# Designing a minibinder for a Streptomyces PDZ domain-containing protein

The target is a PDZ domain-containing protein from Streptomyces.

Target sequence: MQIQAPQNTRIVRVDPWCSGMSCPVSIAPDGSSASYSLQSNNWVWSRPFKVDVVATDDAPMAGGRFTGSLTFEGVTVDWTVNITQGTPGAFGGYVSSVPGRGGAQVRFVDPDLNAAAAGFKDKDIVTSVDGQRVTSAASLSAVLADKRAGIAVPVSITRNGTQMTLQYTVDE

Starting binder sequence: MFEEAEFSFSDDEGNLTLTFKIFVYKIKDGFRLRIELSTKKKDKDDEITKEELKKLLIIMKEELSR

All structures and effects on binding described here are computed estimates, and none has been tested by experiment.

## The helix and the paired strand

In the first step, E51D+I58T+K61E seems, in the prediction, not to matter for binding. Shortening binder E51 takes its charge away from the like charge of target E73, while T58 and E61 only graze target V75 and T76, where their predecessors rested. The changes may be small or may offset one another, and the starting design remains the parent sequence.

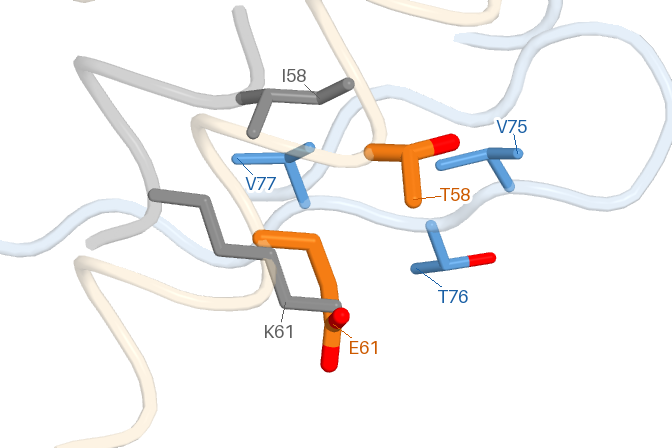
K61E and I58T near target V75, T76 and V77, with old side chains gray, new ones orange and target residues blue. These views use one predicted model apiece and draw its polar contacts as dashes; some don't hold up in repeat predictions, and the text doesn't count them.

The F31Y+E51H variant is predicted to keep the affinity of the parent sequence. Binder Y31 preserves the backbone hydrogen bond to target A55 and trades contact with G63 for A59. Binder H51 makes no lasting contact, so removing the like-charge pairing with target E73 again brings no evident gain.

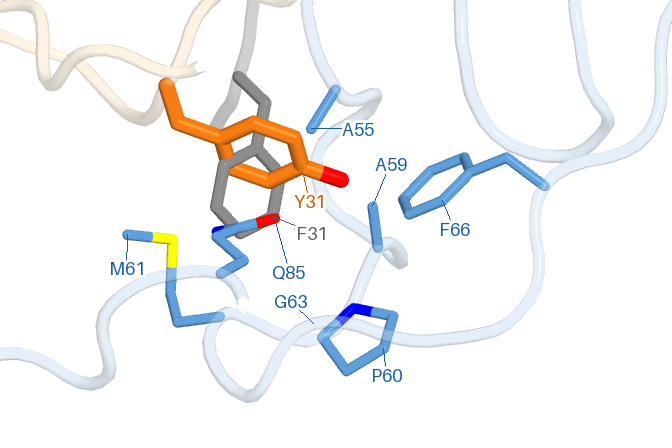
F31Y beside target A55, A59, M61 and G63.

As a variant of the parent sequence, E3H+K54Q is modelled as an equally effective binder. Binder position 3 hardly engages the target in either form. Binder Q54 retains the lysine's hydrogen bond to the backbone of target E73 and its contact with V75, suggesting that a positive charge is dispensable here.

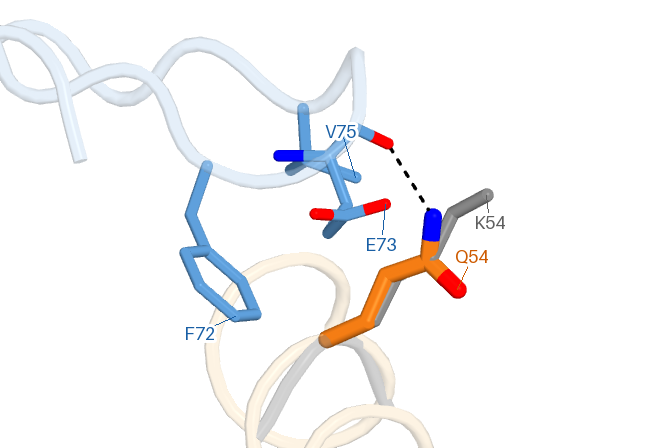
K54Q near target F72, E73 and V75, with the old binder laid onto the new pose.

L33F+K54I appears to make no difference to predicted binding. On the binder's third strand, F33 leaves target F66 but reaches V53, W79 and V81, a nonpolar group that suits a phenyl ring. Binder I54 still lies against target F72, though it cannot supply the side-chain hydrogen bond to E73.

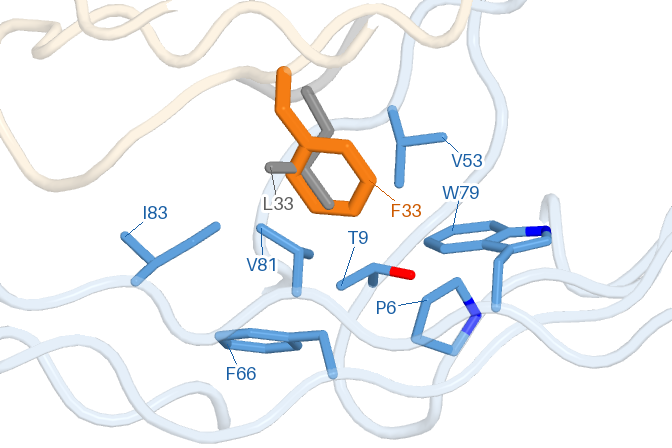
L33F among target V53, F66, W79, V81 and I83.

The R32H+L33M+E47P variant is expected to match the parent sequence in affinity. Binder M33 exchanges target F66 and I83 for V53 and W79, with its backbone bond to V53 intact. Binder H32 adds contact with target D52, and P47, in the binder's loop, keeps target W45 but releases W43.

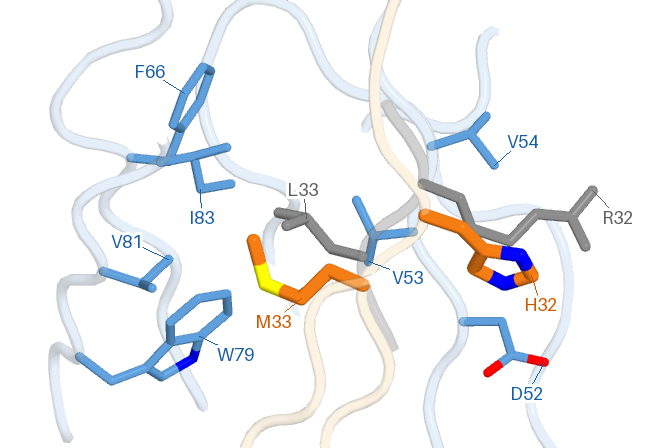
L33M and R32H near target D52, V53, V54 and W79.

## The loop, the helix tip and the nonpolar face

K50S+E51D is computed to bind as well as the parent sequence. Near the start of the binder helix, S50 gives up the lysine's salt bridge to target E73 and its hydrogen bond to the L38 backbone, retaining only contact with F72. Binder D51 stays near the like charge of target E73. The lost polar interactions apparently contribute little.

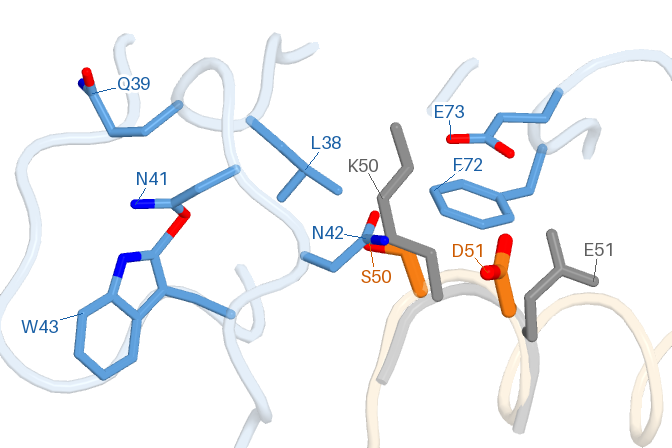
K50S and E51D near target L38, F72 and E73.

F2R+L33V seems to leave predicted binding unchanged. Binder position 2 has no persistent partner before or after. The smaller binder V33 loses target F66 and I83 but lies against V53 and keeps its backbone bond there, so this site seems to accept nonpolar side chains of quite different sizes.

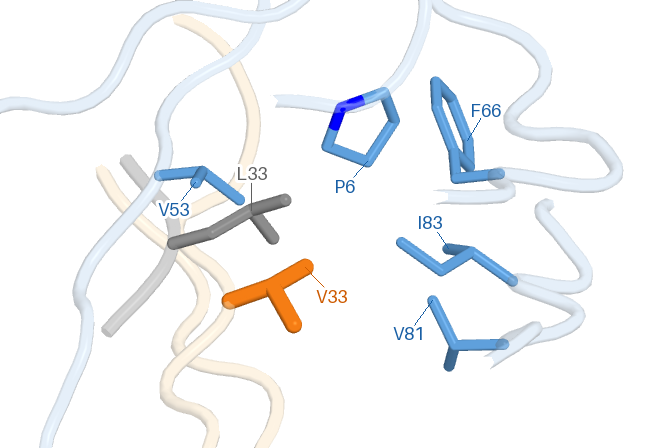
L33V near target V53, F66 and I83.

The D45N+E47D variant should, by the prediction, retain the affinity of the parent sequence. Binder position 45 only brushes target S46 in either form. Binder D47 swaps target W43 for V44 and forms a hydrogen bond to the S46 backbone, a rearrangement with no evident net benefit.

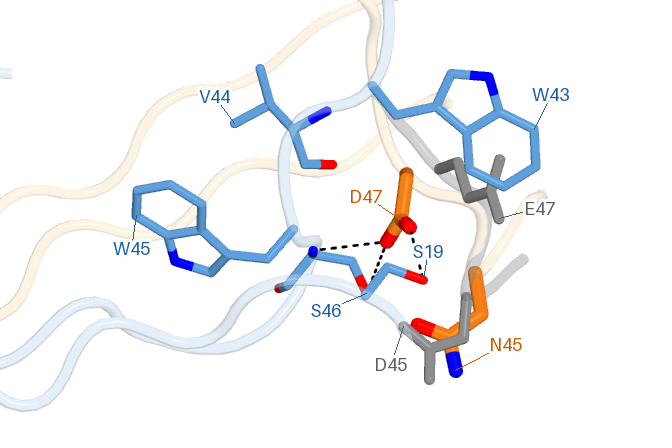
E47D and D45N beside target W43, V44, W45 and S46.

As a variant of the parent sequence, I35L+D46K+L57F is predicted to be a far stronger binder. On the binder helix, L57 touched target F72 and V77, whereas F57 spreads across M1, L70, F72 and V75. Binder L35 adds side-chain contact with target V51 while keeping W79 and its backbone bond, and K46 has no regular partner. Fuller coverage of the nonpolar face probably explains the gain, although no replacement is tested alone. This variant becomes the parent sequence.

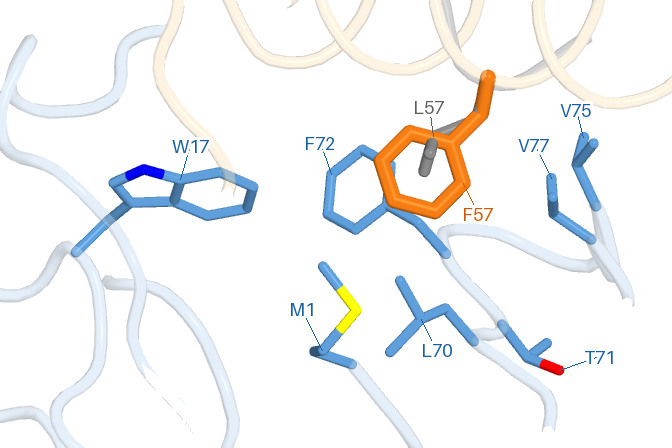
L57F among target M1, L70, F72, V75 and V77.

L33I+I48L seems not to affect modelled binding. Binder I33 keeps target W79, V81 and I83 and adds side-chain contact with V53, another tolerated nonpolar exchange. In the binder's loop, L48 loses the backbone bond to target V44 and settles against W45. The parent sequence is retained.

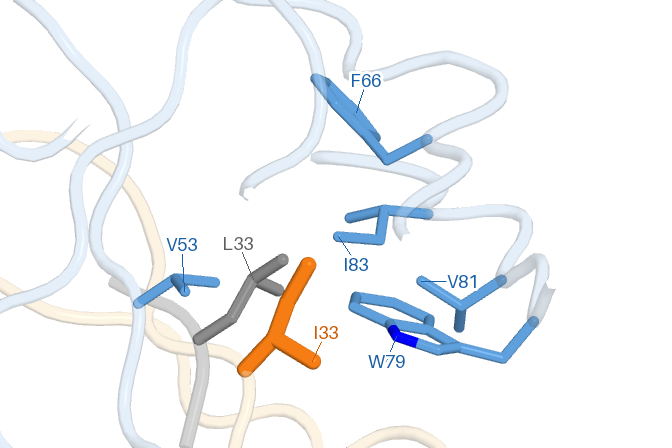
L33I among target V53, W79, V81 and I83.

The E4R+F57Y variant is predicted to lose affinity for the target. Binder R4 stays on target V81 and gains a hydrogen bond to the N82 backbone, while Y57 touches the same residues as F57. The contacts do not explain the loss. One possibility is that the tyrosine hydroxyl is costly to bury in such nonpolar surroundings.

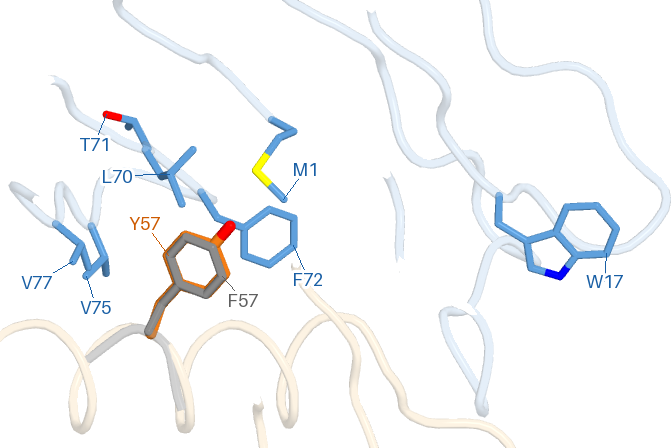
F57Y among target M1, L70, F72 and V75.

## The paired strand and the helix side chains

F31Y+E36F is modelled as a weaker binder than the parent sequence. Binder F31 here lies against target T9, A55, F66 and I83. Of these, Y31 keeps only I83, bonding to the backbone of target M61 instead of A55. Binder position 36 moves from target K50 to P48 and loses a negative charge that could complement that lysine. Since F31Y was tolerated earlier, either E36F or the changed surroundings of position 31 may be responsible.

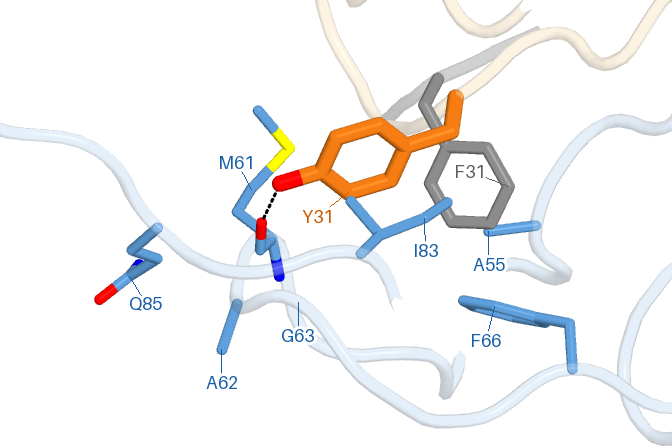
F31Y near target A55, M61, G63, F66 and I83.

L33Y+L35Q+K54R appears to hurt predicted binding severely. The binder shifts, and its positions 31, 33 and 35 lose their backbone hydrogen bonds to target A55, V53 and V51. Binder Y33 reaches toward target P6, Q35 leaves W79, and R54 keeps the lysine's neighbours. Introducing polar groups on the strand's nonpolar side plausibly disrupts the pairing, though their separate effects are unknown.

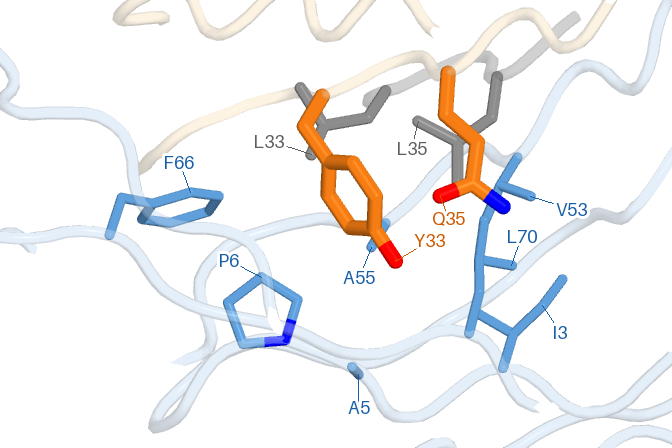
L33Y and L35Q near target P6, V53, A55 and F66.

The R32H+R34Y+K61L variant is expected to lose much of its affinity. Binder Y34 forms a hydrogen bond to target K50 but cannot reproduce the arginine's salt bridge to D52. Binder L61 still touches target V75, and H32, tolerated in an earlier step, keeps D52 and V54. The missing salt bridge is therefore a likely cause, though not an isolated one.

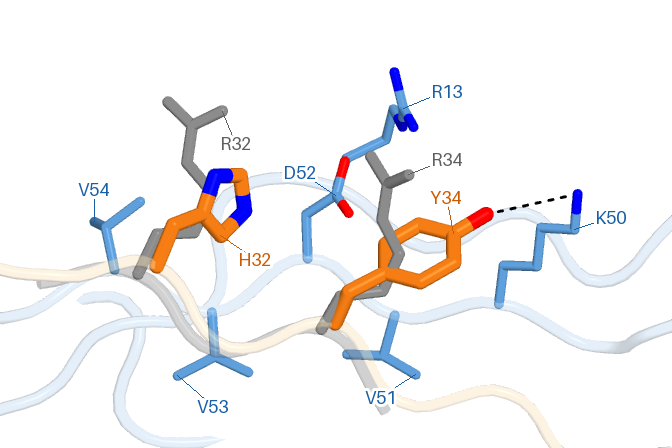
R32H and R34Y beside target K50, D52 and V54.

As a variant of the parent sequence, L53H+K54E+I58V is computed to be a weaker binder. Binder H53 loses target W17, E54 withdraws from E73 and V75, and V58 stays on V75. Binder L37 also parts from target W17 and L70. A polar ring may suit this aromatic patch poorly, and glutamate, unlike the neutral residues tolerated at position 54, may be repelled by target E73.

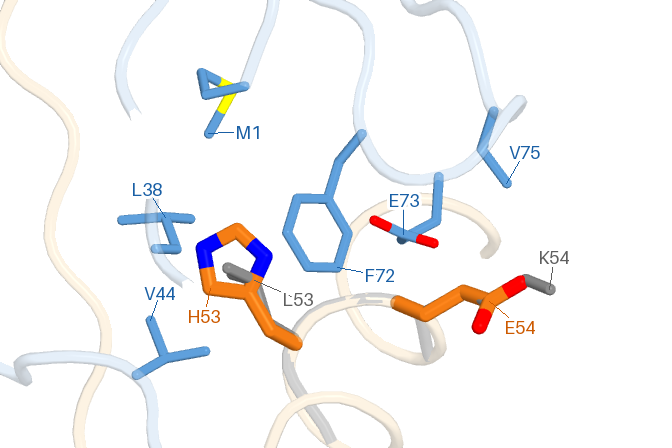
L53H and K54E near target V44, F72, E73 and V75, with the old binder laid onto the new pose.

E4K+K50L seems to help predicted binding. Binder K4 gives up contact with target V81. At the helix tip, binder L50 loses hydrogen bonds to the backbone of target Q39 and N42, but nestles among L38, Q39, S40, W43 and F72. Serine brought no gain here earlier, so the benefit may come from filling this niche with a nonpolar side chain, although a contribution from E4K cannot be excluded. The variant becomes the parent sequence.

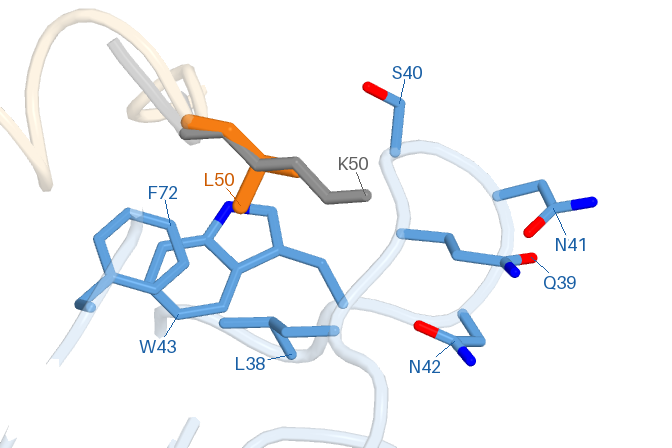
K50L among target L38, Q39, S40, W43 and F72.

## What the target asks of a binder

The best design carries E4K+I35L+D46K+K50L+L57F and is predicted to bind far better than the starting design, with a confidently modelled interface.

Final binder sequence: MFEKAEFSFSDDEGNLTLTFKIFVYKIKDGFRLRLELSTKKKDKDKEITLEELKKLFIIMKEELSR

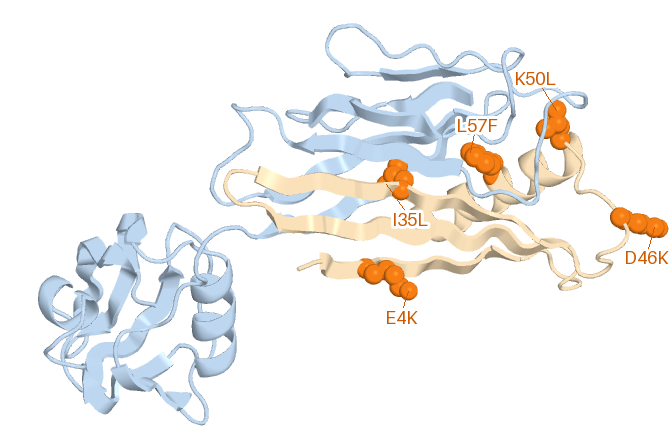
The final complex, with the target pale blue, the binder pale orange and side chains that differ from the start as orange spheres.

The predictions favor a binder strand whose positions 31, 33, 35 and 37 pair through the backbone with target A55, V53, V51 and F49. Nonpolar side chains suit these positions, with phenylalanine at 31, leucine at 35 and 37, and some freedom of size at 33. On the strand's other side, they favor binder R34 against target D52 and E36 beside target K50.

On the binder helix, the predictions favor leucine at 50 and 53 and phenylalanine at 57, covering the surface around target W17, W43, L70 and F72. Binder positions 45, 47, 51 and 61 appear permissive. The replacements to avoid, each seen only in combination, are those that put polar groups at binder positions 33, 35, 53 or 57, remove the charges at 34 or 36, or place an acid at 54 beside target E73.